# Side-chain edits in a nanobody designed against an Spx/MgsR regulator

The target is a transcriptional regulator of the Spx/MgsR family from Lactobacillales, and the sequence shown may be one domain of it.

Target sequence: MLKIYGLKKCSTTQKVANWMKDQGLELTDIIDIRDCPPSFEELKYTLEAYSGKRGKIVNSSGQLYRDLHLKDRLDEMSEDDFLTLLSEQGMLVKRPLITDGHKASAGSNQKDLARIWSIE

The binder is a 120-residue nanobody (VHH) with this starting sequence: EVQLVESGGGLVQAGGSLRLSCAASGFTFSSYAMYWYRQAPGKEREWVAAIRSDGGTRYADSVKGRFTISRDNSKNTVYLQMNSLKPEDTAVYYCNVLARPRGRPFTDYWGQGTQVTVSS

The predicted pose of the binder on its target:
Amino acid sequence: MLKIYGLKKCSTTQKVANWMKDQGLELTDIIDIRDCPPSFEELKYTLEAYSGKRGKIVNSSGQLYRDLHLKDRLDEMSEDDFLTLLSEQGMLVKRPLITDGHKASAGSNQKDLARIWSIE
Amino acid sequence: EVQLVESGGGLVQAGGSLRLSCAASGFTFSSYAMYWYRQAPGKEREWVAAIRSDGGTRYADSVKGRFTISRDNSKNTVYLQMNSLKPEDTAVYYCNVLARPRGRPFTDYWGQGTQVTVSS
Repeated sequence: MLKIYGLKKCSTTQKVANWMKDQGLELTDIIDIRDCPPSFEELKYTLEAYSGKRGKIVNSSGQLYRDLHLKDRLDEMSEDDFLTLLSEQGMLVKRPLITDGHKASAGSNQKDLARIWSIE
Repeated sequence: EVQLVESGGGLVQAGGSLRLSCAASGFTFSSYAMYWYRQAPGKEREWVAAIRSDGGTRYADSVKGRFTISRDNSKNTVYLQMNSLKPEDTAVYYCNVLARPRGRPFTDYWGQGTQVTVSS
């Protein structure tokens, strides 16, 4: 059973969820990422899945990213501060975030999803 | 209460040098990356330089080789040494930190700024 964080009304979140179910994967109901951001540990798994590339797991198209000037400071924060920030502000996390408790994906890129979840 | 106080701005001829200082208080200075931004009249605020908690530095392309950011953790102070100044460096220079003092959420703190004017 995979946990999925996202926005229930977001078509991208729904498309990813449906695609993964069609591949035979079981997902929870969508956890609202605003109300219940992914944990520090879940975000650490996600960062590891992208080889430490912080830009791959952060939502750079939102107003909060611009308001906090994250493009200028993303790689300058300590890893702990970066993960703490995302765990406090779920709207900074790329959606959907999907995890099995040991690894995770962020966003809707099908090549990334196939790689991380071993989908042929 | 987080405070950032810049000093060292002034009027200087092109080719000259200035050293800016930013005295910081109200947070654990040594734990955070520190930033310099600038804003020229009629322009958006732009990133200039960053220094990480471990001392690593990064610069905007427009200032590389001319500006040096440094920090003294014993004095809670970040510096910007500006050499070979050009008229296009004319701006208000701001000290900045993204910090979470005493368990509060991450907040973007700014100093009042110090004016740098480079005459041709």

The target's site is largely helical and rich in acidic residues. Helices supply Leu68, Asp72, Arg73, Asp75, Glu76, Asp81, Thr84, Leu85 and Glu88, and loops supply His69, Met77 and Gln89. Residues named outside this stretch belong to the binder, which is numbered sequentially rather than by an antibody scheme.

All structures and outcomes come from computation, and none has been confirmed by experiment. Each variant is made from, and compared with, the best design so far, called the parent.

## Aspartate in place of Val97

Aspartate in place of Val97 probably leaves the binder holding the target far less tightly. This CDR3 valine only grazes the target's Arg73, and the variant has no reliable modelled pose. So slight a contact does not explain the loss, though valine may support the loop's own structure.

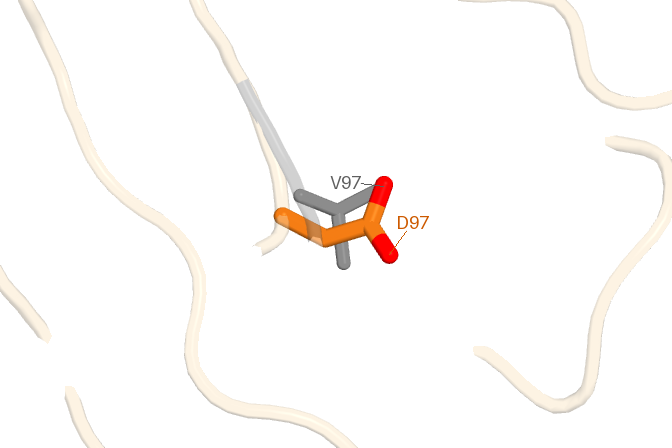
Aspartate in place of Val97, overlaid on the parent's pose with no target residue near enough to draw; close-ups show old side chains in gray, new ones in orange and target residues in blue. Dashes in these pictures mark polar contacts in a single prediction; the description keeps to bonds found in a majority of the models.

## Aspartate in place of Ala50, serine in place of Pro105

Aspartate in place of Ala50 in CDR2, with serine in place of Pro105 in CDR3, strongly disfavors predicted binding. The original residues lie at the fringes of the target's Glu76 and Glu88, respectively, and the variant cannot be placed with confidence. A carboxylate beside Glu76 could be repelled, but the edits are not tested separately.

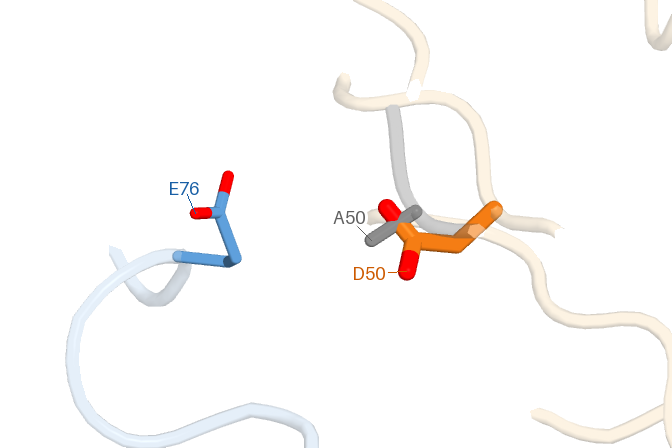
Aspartate in place of Ala50, with the target's Glu76.

## Tyrosine in place of Arg52

With tyrosine in place of Arg52, the variant's predicted affinity is much lower than the parent's. The CDR2 arginine rests against the target's Glu76, whereas the variant finds no convincing pose. A flexible, positive side chain plausibly suits this acidic spot better than a neutral ring.

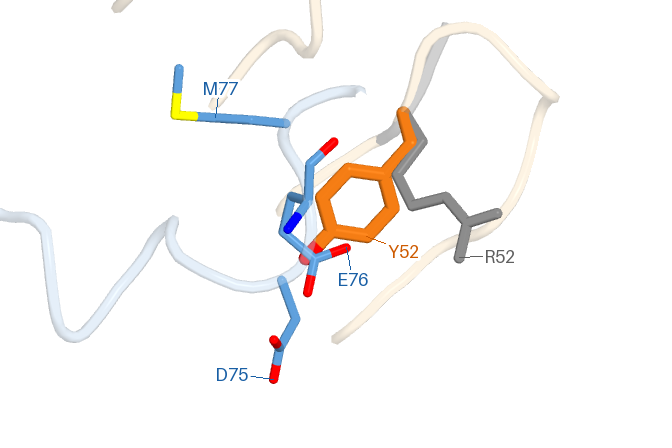
Tyrosine in place of Arg52, overlaid on the parent's pose near the target's Asp75, Glu76 and Met77.

## Tryptophan in place of Arg58

The binder is altered by tryptophan in place of Arg58, and its modelled grip loosens greatly. This CDR2 arginine hydrogen-bonds to the backbone of the target's Asp72 and lies along Glu76, with which it forms a salt bridge. No dependable pose emerges for the variant, whose bulky indole may fit poorly among these polar groups.

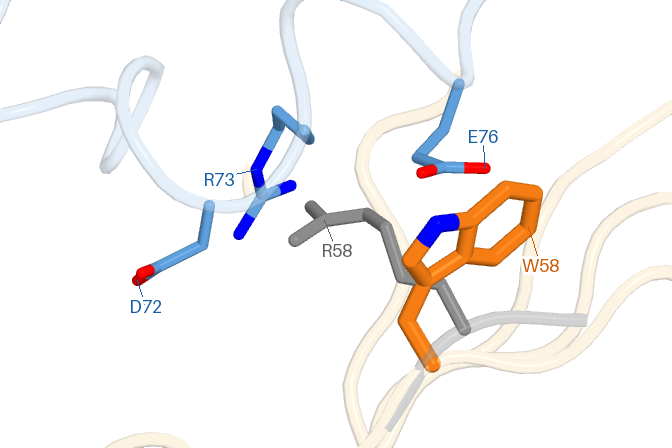
Tryptophan in place of Arg58, with the target's Asp72, Arg73 and Glu76.

## Valine in place of Phe106

Valine in place of Phe106 is expected to leave the binder far less tightly bound. The CDR3 phenylalanine covers the target's Met77, Asp81, Thr84 and Leu85, while valine reaches only Leu85. The binder's Asp108 also loses its hydrogen bond to His69. Valine is hydrophobic but apparently too small to fill this patch.

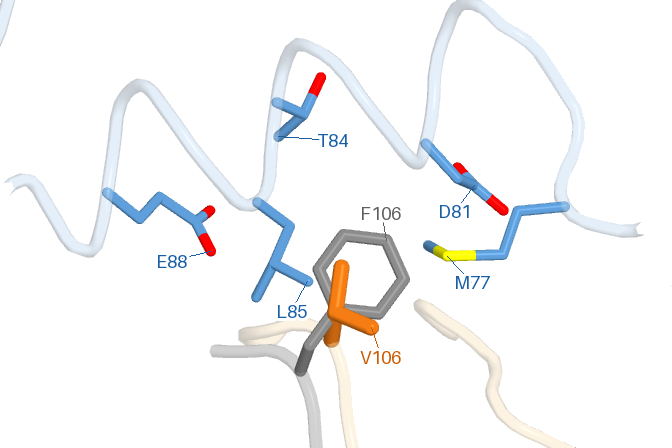
Valine in place of Phe106, with the target's Met77, Asp81, Thr84, Leu85 and Glu88.

## Asparagine in place of Arg58, lysine in place of Pro105

Asparagine in place of Arg58, together with lysine in place of Pro105, favors binding in the model. Asn58 trades arginine's salt bridge and backbone contact for a hydrogen bond to the target's Glu76. Lys105 lies against Glu88, which proline only brushes, and its positive charge may suit that acidic neighbor. The binder's Tyr37 loses its hydrogen bond to Arg73. Neither edit can be credited alone, and both pass into the new parent.

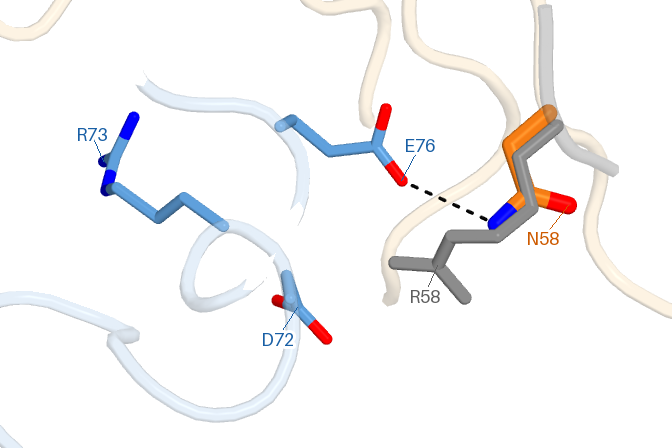
Asparagine in place of Arg58, with the target's Asp72, Arg73 and Glu76.

## Arginine in place of Asn96, threonine in place of Leu98

The variant with arginine in place of Asn96 and threonine in place of Leu98 has a far lower computed affinity than the parent. In CDR3, Asn96 hydrogen-bonds to the target's Arg73, and Leu98 sits against Arg73 and Met77. The variant's placement is uncertain. Positive charge facing Arg73, reduced hydrophobic cover, or both could be responsible.

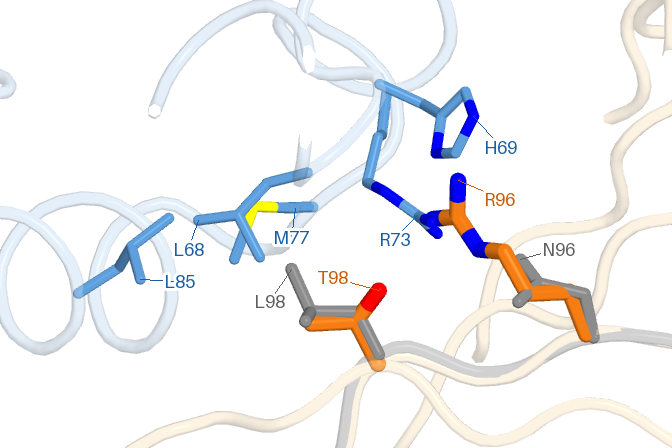
Arginine in place of Asn96 and threonine in place of Leu98, overlaid on the parent's pose near the target's Leu68, His69, Arg73, Met77 and Leu85.

## Phenylalanine in place of both Asn96 and Leu98

The binder receives phenylalanine in place of both Asn96 and Leu98, and its predicted grip loosens. Phe96 touches the target's Arg73 without asparagine's hydrogen bond, and Phe98 adds Leu68 and Leu85 to leucine's contacts. Elsewhere, the binder's Tyr37 no longer packs against Asp72, nor do Arg100 and Lys105 against Glu88. The rings may gain local contact at the expense of the overall fit.

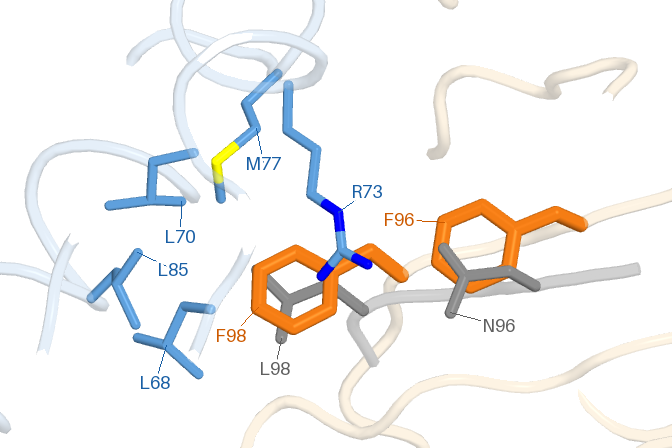
Phenylalanine in place of Asn96 and Leu98, with the target's Leu68, Leu70, Arg73, Met77 and Leu85.

## Arginine in place of Asn96, leucine in place of Phe106

Arginine in place of Asn96, with leucine in place of Phe106, probably leaves the binder much more weakly bound in the model. The parent's Asn96 bonds to the target's Arg73, while Phe106 covers its patch and now also makes a backbone hydrogen bond to Glu88. The variant lacks a trustworthy pose. Like-charge repulsion and the missing ring are both plausible causes.

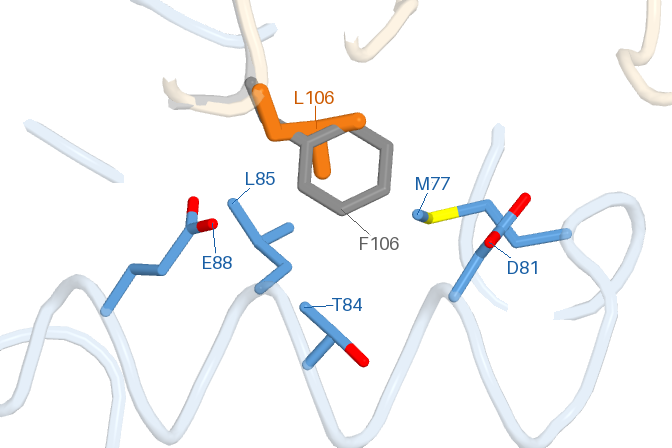
Leucine in place of Phe106, overlaid on the parent's pose near the target's Met77, Asp81, Thr84, Leu85 and Glu88.

## Aspartate in place of Asn58, glycine in place of Arg100

Aspartate in place of Asn58, combined with glycine in place of Arg100, is predicted to disfavor binding strongly. Asn58 hydrogen-bonds to the target's Glu76, and Arg100 in CDR3 contacts Thr84 and forms a salt bridge with Glu88. The variant cannot be positioned reliably. Either edit could hurt, since one sets an acid beside an acid and the other removes a complementary charge.

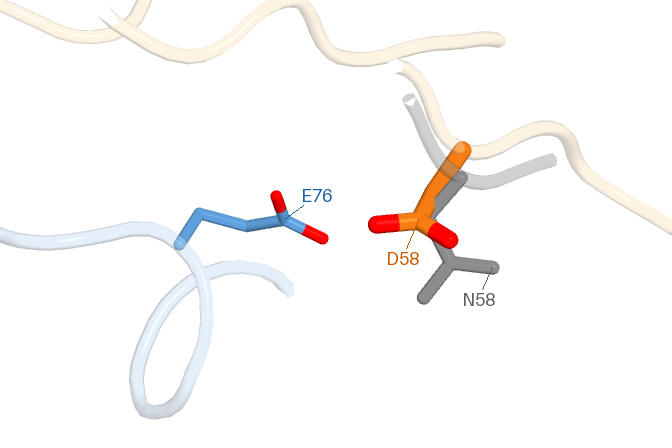
Aspartate in place of Asn58, with the target's Glu76.

## Asparagine in place of Tyr35

With asparagine in place of Tyr35, the variant's modelled affinity falls below the parent's. The CDR1 tyrosine lies against the target's Arg73 and Glu76, whereas asparagine scarcely reaches Arg73. The binder's Tyr37 regains its hydrogen bond to Arg73, which apparently does not make up for the lost ring.

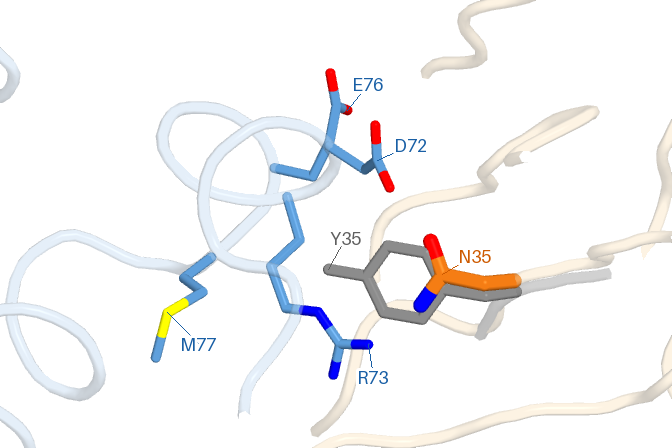
Asparagine in place of Tyr35, with the target's Asp72, Arg73, Glu76 and Met77.

## Tyrosine in place of Arg100

The binder is altered by tyrosine in place of Arg100, and its computed grip weakens sharply. Tyrosine keeps the contact with the target's Thr84 but loses the packing and salt bridge with Glu88. The binder's Lys105 and the Phe106 backbone also lose their contacts with Glu88, suggesting that arginine's charge anchors this part of CDR3.

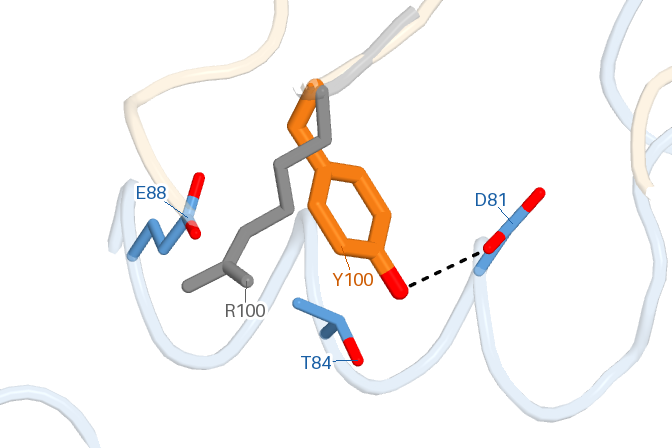
Tyrosine in place of Arg100, with the target's Asp81, Thr84 and Glu88.

## Asparagine in place of Arg52, leucine in place of Phe106

Asparagine in place of Arg52, with leucine in place of Phe106, is expected to leave the binder far less firmly attached. In this parent, Arg52 forms a salt bridge with the target's Glu76, and Phe106 spans Met77, Asp81, Thr84 and Leu85. The model settles on no credible pose. The edits cannot be separated, although the result agrees with the earlier single edits at both positions.

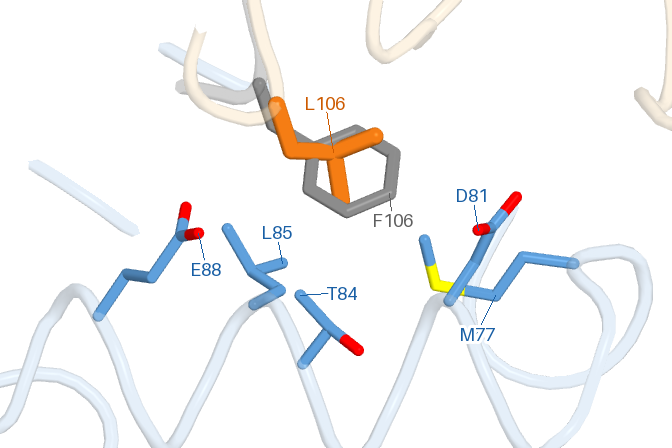
Leucine in place of Phe106, with the target's Met77, Asp81, Thr84, Leu85 and Glu88.

## Glutamine in place of Tyr35

Glutamine in place of Tyr35 disfavors predicted binding. Tyrosine's packing against the target's Arg73 and Glu76 gives way to glancing contacts with Asp72 and Arg73. Glutamine is longer than asparagine, yet neither amide seems able to replace the ring's broad face.

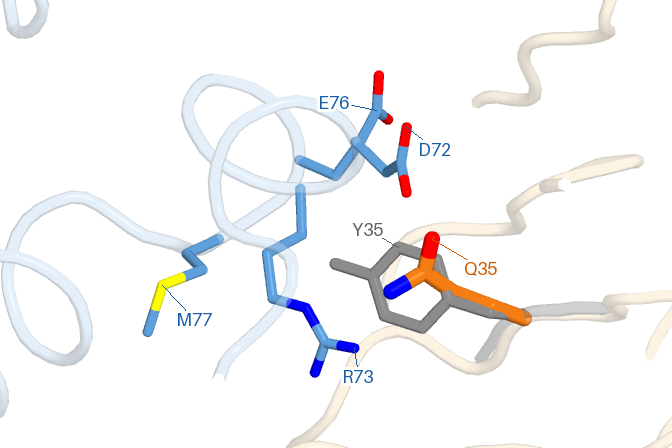
Glutamine in place of Tyr35, with the target's Asp72, Arg73, Glu76 and Met77.

## Proline in place of Ala33

The variant with proline in place of Ala33 has a higher predicted affinity than the parent. Both residues rest on the target's Glu76, and the binder's Asp108 loses its hydrogen bond to His69, so the contacts do not explain the gain. Proline may steady CDR1 in a suitable shape. This variant becomes the parent.

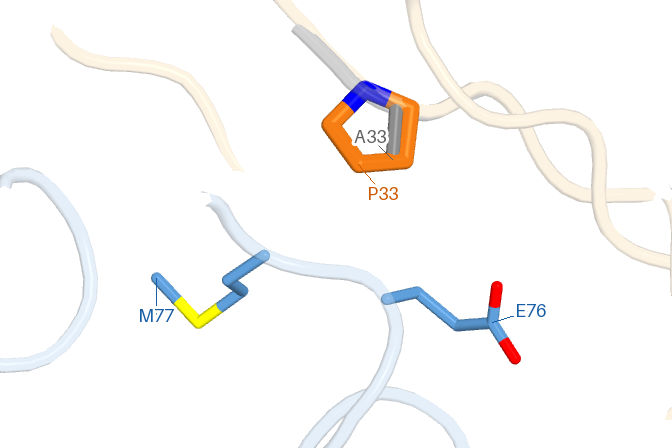
Proline in place of Ala33, with the target's Glu76 and Met77.

## Serine in place of Asp108

The binder takes serine in place of Asp108, and its modelled grip tightens. At this CDR3 position, a hydrogen bond to the target's Arg73 replaces a salt bridge. Serine may help by keeping a polar link while removing negative charge near a mostly acidic surface. The edit is carried forward.

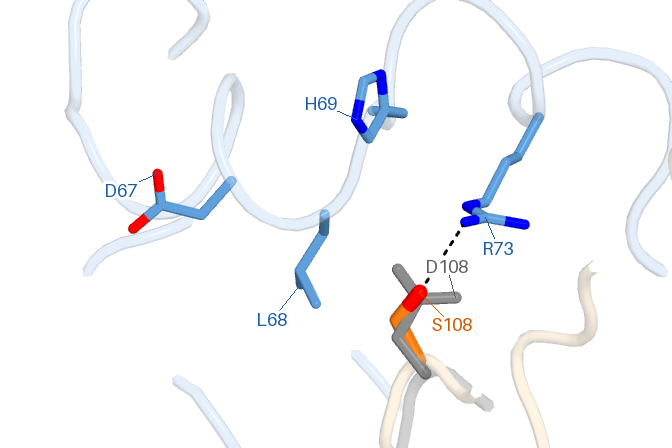
Serine in place of Asp108, with the target's Asp67, Leu68, His69 and Arg73.

## Glutamate in place of Phe106, glycine in place of Ser108

Glutamate in place of Phe106, with glycine in place of Ser108, probably leaves the binder far less tightly bound in the model. Glu106 keeps the Leu85 contact and backbone bond to Glu88, but gives up the rest of the patch and brings negative charge near the target's Asp81 and Glu88. Gly108 loses the bond to Arg73 and only skims Leu68. The binder's Lys105 gains a hydrogen bond to the Glu88 backbone, while Pro33 stops packing against Glu76 and Arg100 against Glu88. Repulsion and lost contacts may both contribute.

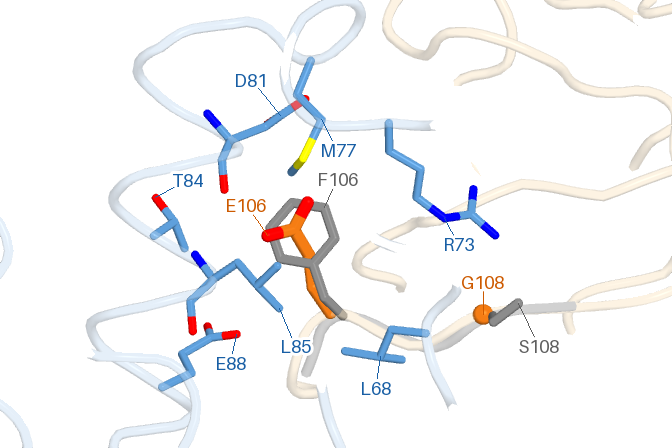
Glutamate in place of Phe106 and glycine in place of Ser108, with the target's Leu68, Arg73, Met77, Asp81, Thr84, Leu85 and Glu88.

## The resulting design

The best design carries proline in place of Ala33, asparagine in place of Arg58, lysine in place of Pro105 and serine in place of Asp108. Its interface is modelled with confidence, and its predicted binding is far stronger than that of the starting design.

Final sequence: EVQLVESGGGLVQAGGSLRLSCAASGFTFSSYPMYWYRQAPGKEREWVAAIRSDGGTNYADSVKGRFTISRDNSKNTVYLQMNSLKPEDTAVYYCNVLARPRGRKFTSYWGQGTQVTVSS

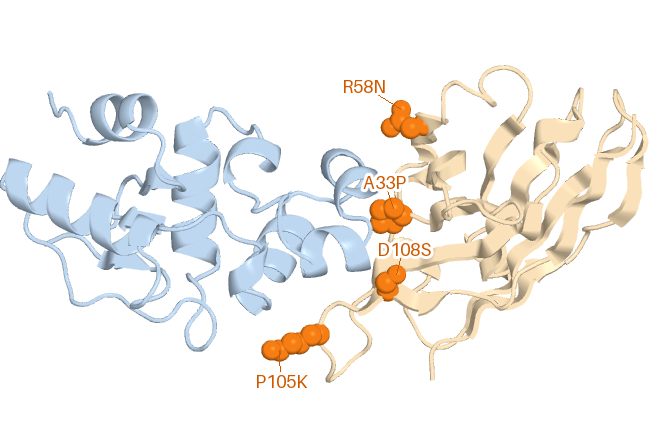
The final complex, with the target in pale blue, the binder in pale orange and the side chains that differ from the start as orange spheres.

## What the target asks of a binder

The predictions favor positive charge facing the target's glutamates, with Arg52 at Glu76 and Arg100 at Glu88. They also favor aromatic rings, with Phe106 over Met77, Asp81, Thr84 and Leu85, and Tyr35 against Arg73 and Glu76. Small, neutral hydrogen-bonding residues appear to suit the target's Arg73, as Ser108 shows and Asn96 suggests, with Leu98 packed alongside. Proline is favored at position 33, and Asn58 and Lys105 are favored as a pair. The framework's Tyr37, Trp47 and Trp110 cover the target's His69 and Asp72, but no variant tests them.

The predictions argue against smaller side chains at positions 35 and 106, aromatic replacements for the interface arginines, and aspartate at position 97. On the weaker evidence of paired edits, they also discourage new acids near the target's Glu76, Asp81 or Glu88, arginine facing Arg73, and added bulk at binder positions 96 and 98.